The target is the bacterial cell division ATP-binding protein FtsE.

Target sequence: MLKFENVSFGYPNKNIFSKVNLFVNYGEFLFLVGESGIGKTTLLKLIYSDLKPTEGDITFEDFDSKKMENRDIPYLRRKIGIVFQDFKLLNDRNIFENIALPLYISGVKEDKIKKRVFDISSKIGIFDKLNNYPYDLSGGEQQRVSIARAMINEPKLLLADEPTGNLDPFISLEIVKLINEINTLGTAVIFATHNFDIVKKMRDKRILQIKENKLFEVKLKI

Starting binder: EEEEFSEEELMEFFFAFMQDAMEEYLDYFFSGDEPNSLILKFLGLSPSDFSSFSEFFDFLLKLVKKFKKNPDKKFLKKFLKFIKKQ

This is the structural model for those sequences.
């Protein structure tokens, strides 16, 4: 599914990654851990093709970073959902409209938009809020909405960048459980976090640590 | 190669870039990261030409409706050629 082969990336004044390797198979769940600013978001941007590697090769599905052209980028990104620490919800639109945003531009018929939004909102546990607005929702409910929006196109890979960073510990566990449910249904997940308490509660998951411009596979004792 | 594309294929290609631009502009609106939107570049527009995400989104919706009602194959071919040059 996803492979980094000797990938390097850096800014003119700072190297972030030096010849890192990564393999993520279909349906895997992976924690990406490290201190704030160490390069978690940079790694996700390399996967999403917001950044190009300075060395090495990134392959995702049929896409290859060495061969990709600008015409390929929207099609790569359709296979990837992103959940952010901030919810990025539009306060002048109701929850239905926020979830449906990707579908409105694609020209999908209204009947099909309704069916897809109803389906995902039921699975995410937000169906009863579709006529509400973001300011009516708790932080946990708003994050459920952003997850629903990220999933509406049925991506192969979900990138979650500190998805619980603005949430209290109890609500954070609910969001982690929800993302884990998405993963058990077949979507691969990369969950970037600095919150090791969450990682400790899911000891069976792969853990990659960013340290000293490298990636390390880490194992926790059960 | 340079193949004969149907109006539907050209429209789907154009819509893919509009969808991608919507997602880039959403991120720009909340985080301020400058989008690299090829659709805006082709149209001669910038993110600052829109005062809100809703204004930008409504603009994109108008384009979708326009092209579904009356596909402009010549325009869509120009867009394809533009993207190939980037």
């Amino acid at each position: 599914m996803l492979k980094f082969e000797n990938v390097s990336f850096g800014y003119p004044n700072k190297n972030i990654f030096s010849k890192v390797n990564l393999f993520v198979n279909y349906g895997e769940f992976l924690f990406l851990v490290g201190e704030s600013g160490i390069g978690k978001t940079t790694l996700l941007k390399l996967i999403y093709s917001d950044l190009k590697p300075t060395e090495g090769d990134i392959t995702f599905e049929d896409f290859d970073s060495k061969k990709m052209e600008n015409r390929d980028i929207p099609y790569l990104r359709r296979k990837i959902g992103i959940v952010f620490q901030d919810f990025k919800l539009l306060n002048d639109r109701n929850i239905f409209e926020n979830i449906a945003l990707p579908l409105y531009i694609s020209g999908v018929k209204e009947d099909k938009i309704k069916k897809r939004v109803f389906d995902i909102s039921s699975k995410i546990g937000i169906f009863d809020k579709l006529n509400n607005y973001p300011y009516d929702l708790s932080g946990g409910e708003q994050q459920r909405v952003s997850i629903a929006r990220a999933m509406i196109n049925e991506p192969k890979l979900l990138l979650a960048d500190e998805p619980t960073g603005n949430l209290d510990p109890f609500i954070s566990l609910e969001i982690v459980k929800l993302i884990n449910e998405i993963n058990t249904l077949g979507t691969a997940v990369i969950f970037a976090t600095h919150n090791f308490d969450i990682v400790k509660k899911m000891r069976d998951k792969r853990i990659l640590q960013i340290k000293e411009n490298k990636l390390f596979e880490v194992k926790l004792k059960i | 190669e340079e193949e004969e594309f149907s109006e539907e294929e050209l429209m789907e290609f154009f819509f893919a870039f509009m969808q991608d631009a919507m997602e880039e502009y959403l991120d720009y609106f909340f985080s301020g990261d400058e989008p690299n939107s090829l659709i805006l570049k082709f149209l001669g527009l910038s993110p600052s030409d829109f005062s809100s995400f809703s204004e930008f989104f409504d603009f994109l919706l108008k384009l979708v409706k326009k092209f579904k009602k009356n596909p402009d194959k010549k325009f869509l071919k120009k867009f394809l050629k533009f993207i190939k040059k980037q």

Every structure and binding outcome here comes from prediction, and none has been measured.

Q: The starting binder is the first parent, meaning the best design so far. Its loop residue Asp33 forms a salt bridge with target Lys45. What does Asp33→Glu do?

A: The edit is predicted to improve binding and is carried forward. Glu33 keeps the bridge, although it also comes near the like charge of target Asp50. The extra methylene may let the acid meet the lysine more comfortably.

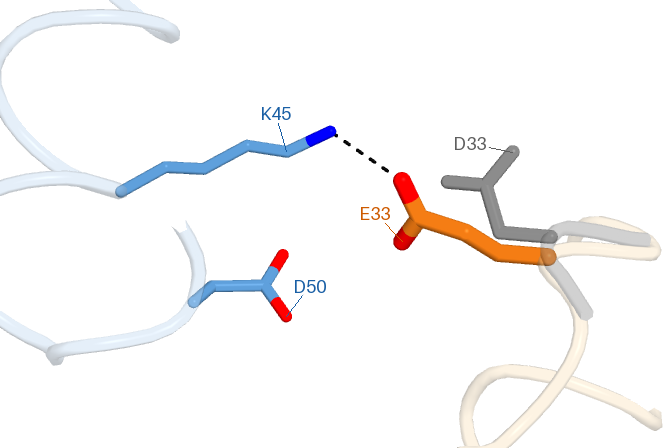
Asp33→Glu beside target Lys45 and Asp50, with the old side chain gray, the new one orange and target residues blue. In every panel, a dashed line is a polar contact in that particular model; only those that persist from model to model count as bonds in the text.

Q: In binder helix 3, Phe53 rests on target Leu90 and Leu101, and Leu60 on target Ile105. In helix 4, Lys84 lies near the like charge of target Arg71. How does Phe53→Trp/Leu60→Lys/Lys84→Arg fare?

A: By the model, this variant is far less likely to bind, so the parent stays. It cannot be placed reliably on the target, leaving its contacts unknown. A charge beside Ile105 or an oversized ring could be responsible, but this round cannot separate the edits.

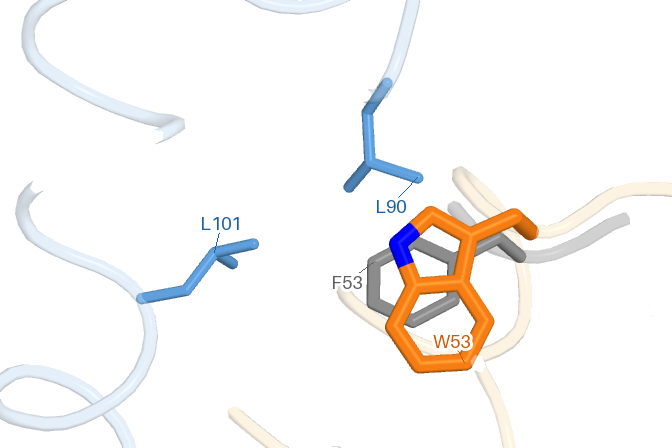
Phe53→Trp with target Leu90 and Leu101.

Q: What if Phe53→Ile alone replaces the binder's ring against target Leu90 and Leu101?

A: This is predicted to impair binding and is dropped. Ile53 reaches only Leu90, and binder Phe30 loses target Leu89 and Leu90. The branched side chain may shift how the neighboring helices sit on this hydrophobic patch.

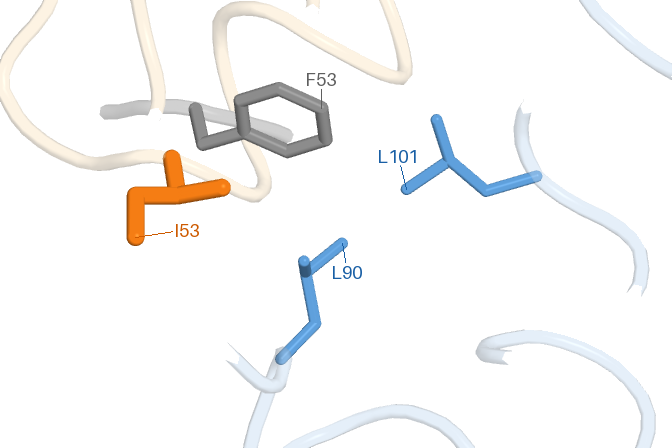
Phe53→Ile with target Leu90 and Leu101.

Q: Ser54, in binder helix 3, hydrogen bonds to target Asp92 and Arg93. What follows from Ser54→Tyr?

A: Binding becomes much less likely, by the model, and serine stays. Tyr54 lies against target Leu90, Asp92 and Arg93 and hydrogen bonds to Asp92, but no longer to Arg93. Binder Met22 also loses target Pro102. A large ring may disturb the fit against this target loop even while adding contacts.

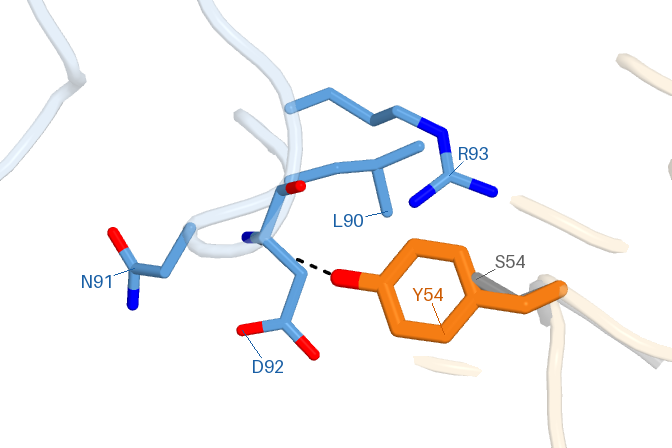
Ser54→Tyr with target Leu90, Asn91, Asp92 and Arg93.

Q: Met18, in binder helix 1, only grazes target Ile105. What happens with Met18→Ala?

A: The edit is predicted to impair binding and is set aside. Ala18 still grazes Ile105, but binder Gln19 and Leu60 lose their packing against it. Methionine may therefore support its neighbors, a role that its own faint contact would not reveal.

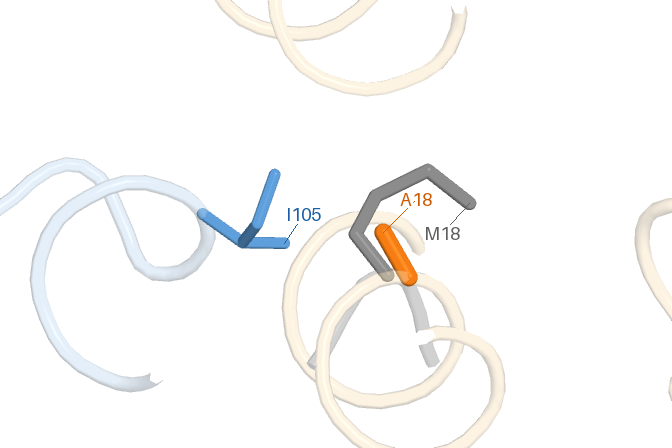
Met18→Ala with target Ile105.

Q: In binder helix 1, Asp20 touches target Pro74 and pairs with Arg77, while Asp27 pairs with target Lys88. Lys68, in helix 3, brushes target Val108. What does Asp20→Glu/Asp27→Ala/Lys68→Glu do?

A: The model makes this design less likely to bind, and the parent is kept. Glu20 retains Pro74, but both salt bridges disappear, and Glu68 only skims target Gly107. Losing the bridges is a plausible cause, though no edit is isolated. Keeping a charge, as at position 20, does not guarantee keeping its partner.

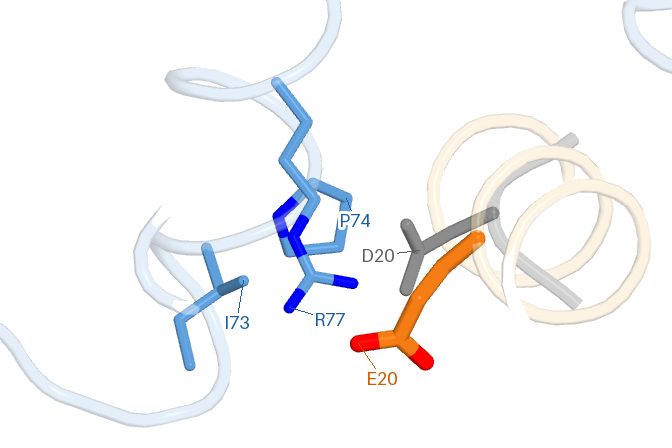
Asp20→Glu with target Ile73, Pro74 and Arg77.

Q: Phe30, in binder helix 1, lies across target loop residues Lys88, Leu89 and Leu90. How does Phe30→Ile compare?

A: It is predicted to impair binding severely, so the ring stays. Ile30 holds only Lys88, and binder Gln19 loses target Ile105. Hydrophobicity alone seems insufficient here, probably because spanning the loop takes the reach of the ring.

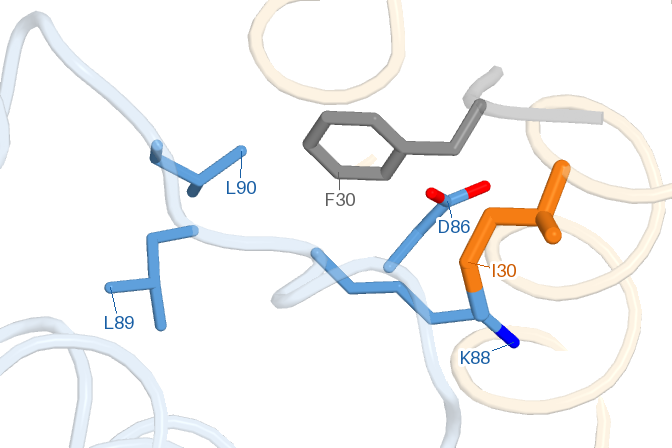
Phe30→Ile with target Asp86, Lys88, Leu89 and Leu90.

Q: Binder Met18 grazes target Ile105, Glu23 in helix 1 hydrogen bonds to target Tyr48, and Ile83 in helix 4 meets target Asn70 and Arg71. What comes of Met18→Ile/Glu23→Met/Ile83→Val?

A: The combination is less likely to bind, by the model, and is discarded. Ile18 settles against Ile105, Met23 trades the hydrogen bond for contact with target Pro102, and Val83 keeps only Arg71. Binder Phe15 loses target Ser106 and Gly107. The added hydrophobic contact may not repay these losses, but the blame cannot be assigned to one edit.

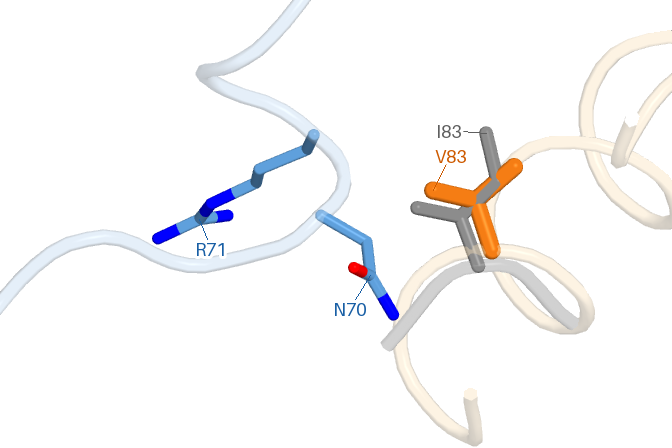
Ile83→Val with target Asn70 and Arg71.

Q: Leu26, in binder helix 1, sits against target Leu90. What is the effect of Leu26→Lys?

A: A large impairment of binding is predicted, and leucine remains. Lys26 gives up Leu90 and lies near target Arg149, while binder Glu23 loses its bond to target Tyr48. Charge repulsion together with lost packing is the likely explanation.

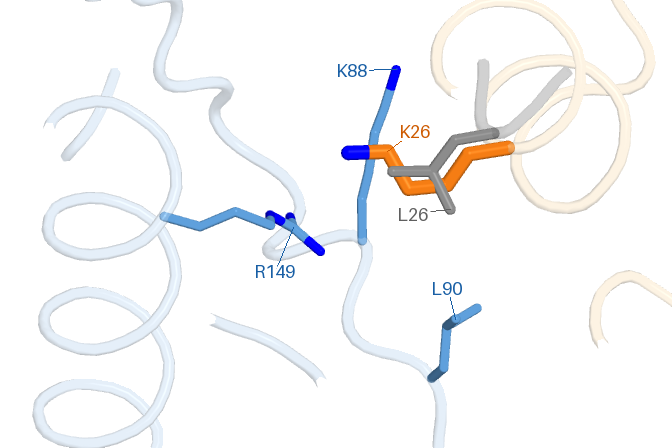
Leu26→Lys with target Lys88, Leu90 and Arg149.

Q: Met22, in binder helix 1, nestles against target Leu101, Pro102 and Ile105. Binder Asp27 and Glu33 pair with target Lys88 and Lys45, respectively. What about Met22→Trp/Asp27→Ala/Glu33→Arg?

A: By the model, binding is far less likely, so none of these edits is kept. Trp22 meets target Leu101 and Arg149 but leaves Pro102 and Ile105, and Ala27 has no stable partner. Arg33 bridges to target Asp50 but faces the like charge of Lys45. Both a poorly fitting ring and the lost lysine pairings could contribute.

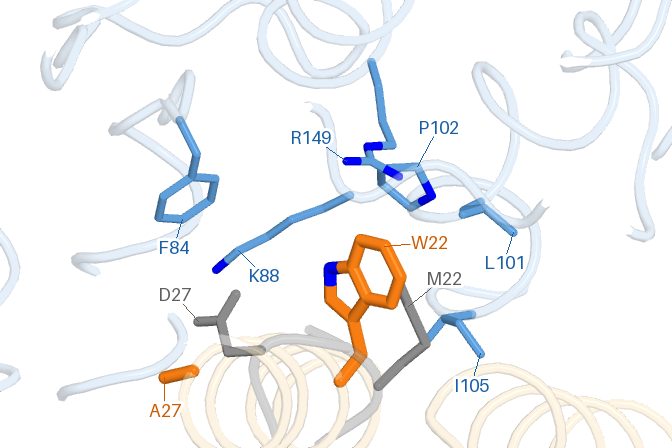
Met22→Trp/Asp27→Ala with target Phe84, Lys88, Leu101, Pro102, Ile105 and Arg149.

Q: In the parent, Glu12 of helix 1 lightly touches target Tyr75 and Arg78, and loop residue Leu45 has no lasting target contact. Binder Lys68 brushes target Val108, and binder Ile83 meets target Asn70 and Arg71. How does Glu12→Asp/Leu45→Val/Lys68→Gln/Ile83→Val fare?

A: Together these edits are predicted to improve binding, and they form the new parent. Asp12 hydrogen bonds to Tyr75 and bridges to Arg78, while Gln68 bonds to the backbone of target Gly107. Val45 stays clear of the target, and Val83 touches Arg71. The firmer polar contacts may explain the gain, though neither is tested alone.

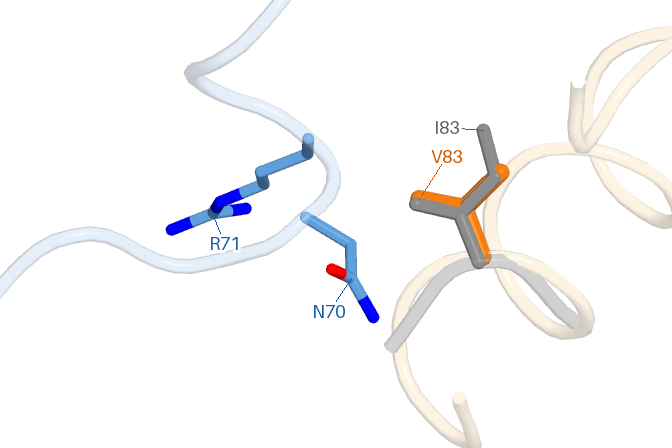
Ile83→Val with target Asn70 and Arg71.

Q: Binder Phe30 still covers target Lys88, Leu89 and Leu90. What does Phe30→Asp do?

A: The variant is less likely to bind, by the model, and is dropped. Asp30 finds no stable partner, and the salt bridges from binder Asp27 and Glu33 also vanish. As with isoleucine, the result suggests that the ring helps seat this end of helix 1.

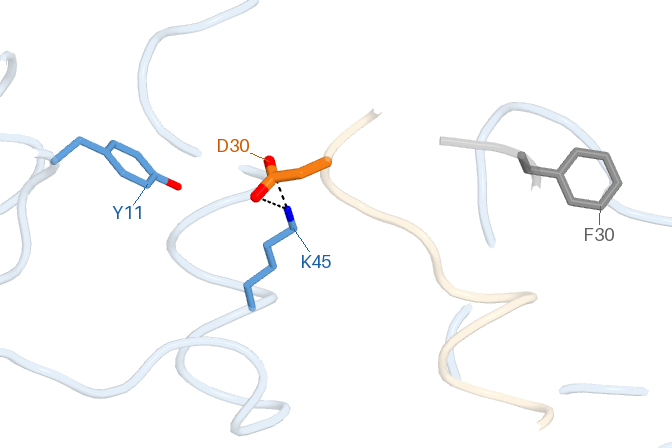
Phe30→Asp with target Tyr11 and Lys45, the old binder overlaid on the new pose.

Q: Phe5 lies in a loop near the binder's N terminus, without consistent target contact. What follows from Phe5→Met?

A: Predicted binding is essentially unchanged, and the parent stays. Met5 has no regular partner either, which may explain the tolerance. Packing gained by binder Phe13 and Phe53 brings no clear benefit.

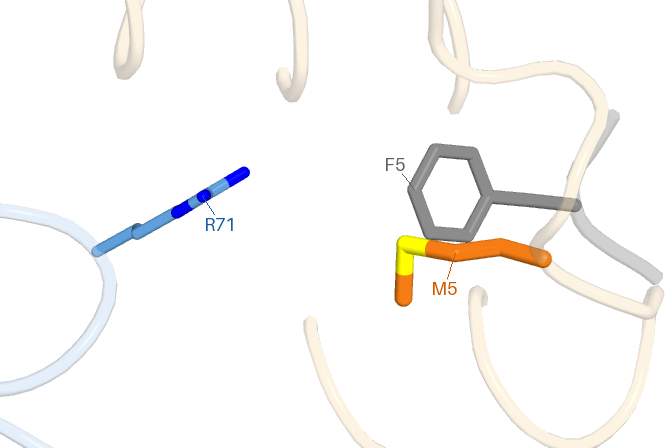
Phe5→Met with target Arg71.

Q: Gln19, in binder helix 1, touches target Ile105 and hydrogen bonds to Ser106 and Asn153. Binder Asp27 pairs with target Lys88, and binder Phe53 now rests only on target Leu90. What happens with Gln19→Glu/Asp27→Asn/Phe53→Ala?

A: This design is more likely to bind, by the model, and becomes the parent. Glu19 gains a salt bridge to target Arg78 while lying against Ile105 and Ser106. Asn27 gives up its bridge, and Ala53 still touches Leu90. The new charge pair may outweigh the lost one, though the edits are not separated. Alanine might also fit at position 53 where branched isoleucine did not, or its cost may be masked.

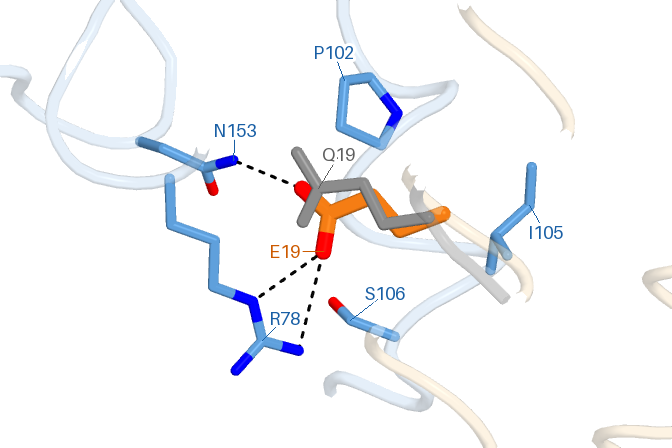
Gln19→Glu with target Arg78, Pro102, Ile105, Ser106 and Asn153.

Q: In binder helix 1, Leu26 now only skims target Lys88, Leu90 and Arg149, and Ser31 hydrogen bonds to Lys88. Ile39, in helix 2, has no persistent target contact. How does Leu26→Ile/Ser31→Asp/Ile39→Leu compare?

A: It is about as likely to bind as the parent, by the model, and is not adopted. Ile26 presses on Lys88 and Leu90, Asp31 bridges to Lys88, and Leu39 remains unengaged. These gains may be offset because Asp31 approaches the like charge of target Asp86 and binder Met22 loses target Ile105.

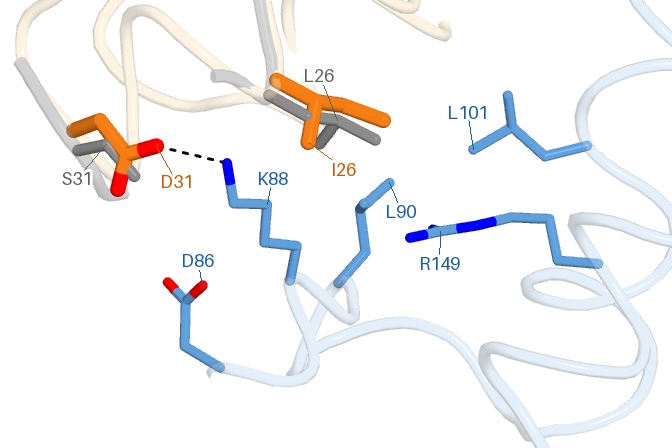
Leu26→Ile/Ser31→Asp with target Asp86, Lys88, Leu90, Leu101 and Arg149.

Q: Binder Asp12 bonds to target Tyr75 and Arg78, and binder Leu26 skims target Lys88, Leu90 and Arg149. Asp58, in binder helix 3, pairs with target Arg93. What does Asp12→Thr/Leu26→Trp/Asp58→Asn do?

A: The set is predicted to impair binding greatly, and the parent stands. Thr12 just reaches Tyr75, and Asn58 holds Arg93 by a hydrogen bond alone. Trp26 contacts target Lys88, Leu90 and Leu101, but binder Ser54 loses its bond to Arg93. Removing the acids may cost more than the ring supplies, or the ring itself may strain the fit.

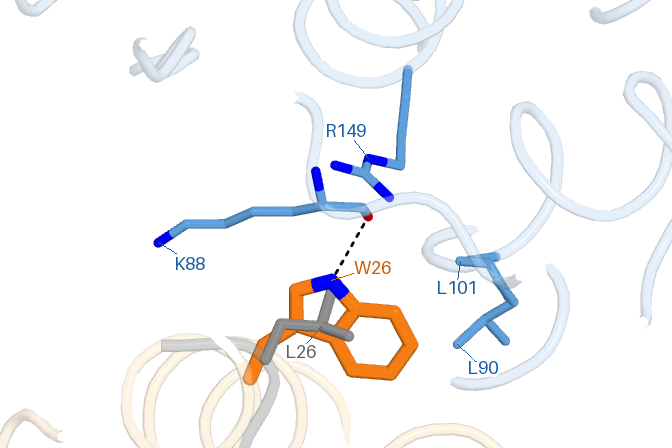
Leu26→Trp with target Lys88, Leu90, Leu101 and Arg149.

Q: Along binder helix 1, Asp12 bonds to target Tyr75 and Arg78, Phe17 rests on target Arg71 and Pro74, and Asp20 touches Pro74 and pairs with target Arg77. What comes of Asp12→Trp/Phe17→Met/Asp20→Tyr?

A: Predicted binding holds about level, so the parent is retained. Trp12 lies on target Gly107, Met17 keeps Pro74, and Tyr20 spreads over target Ile73, Pro74 and Arg77. Binder Glu23 leaves target Tyr48 to bridge with Arg77. That switch and the new packing may compensate for the missing acids.

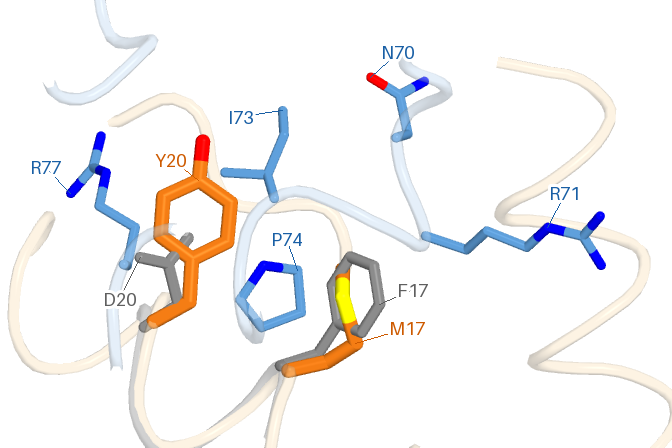
Asp20→Tyr/Phe17→Met with target Asn70, Arg71, Ile73, Pro74 and Arg77.

The best design overall carries Glu12→Asp/Gln19→Glu/Asp27→Asn/Asp33→Glu/Leu45→Val/Phe53→Ala/Lys68→Gln/Ile83→Val. By the model, it is far more likely to bind than the starting binder, and its interface is predicted with confidence.

Final binder: EEEEFSEEELMDFFFAFMEDAMEEYLNYFFSGEEPNSLILKFLGVSPSDFSSASEFFDFLLKLVKKFQKNPDKKFLKKFLKFVKKQ

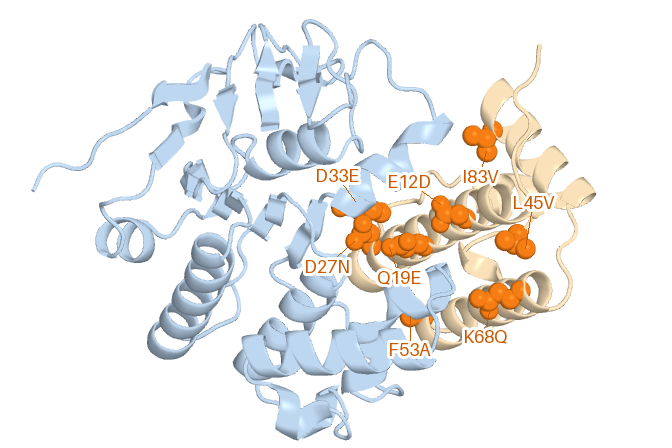
The final complex, with the target pale blue, the binder pale orange and side chains that differ from the start as orange spheres.

Against FtsE, the predictions favor hydrophobic packing from binder helices 1 and 3, bordered by acids that meet the target's basic residues. On the binder, Met22 and Phe57 cover target Leu101 and Ile105, although Phe57 is never varied. Single edits support phenylalanine at binder position 30, a small hydrogen-bonding serine at 54 and methionine at 18. Position 26 appears to suit a medium aliphatic side chain, and position 53 can be alanine in the company of other edits.

The favored charge pairs join binder Asp12 and Glu19 to target Arg78, binder Asp20 and Glu24 to target Arg77, binder Glu33 to target Lys45, and binder Asp58 to target Arg93. Of these, only Glu33 is supported by a single edit, and aromatic residues at 12 and 20 are tolerated in one combination.

The predictions argue against lysine at binder position 26, isoleucine or aspartate at 30, isoleucine at 53, tyrosine at 54 and alanine at 18. With less certainty, since the edits come in groups, they also disfavor tryptophan at 22, 26 or 53 and a positive charge at 33 or 60.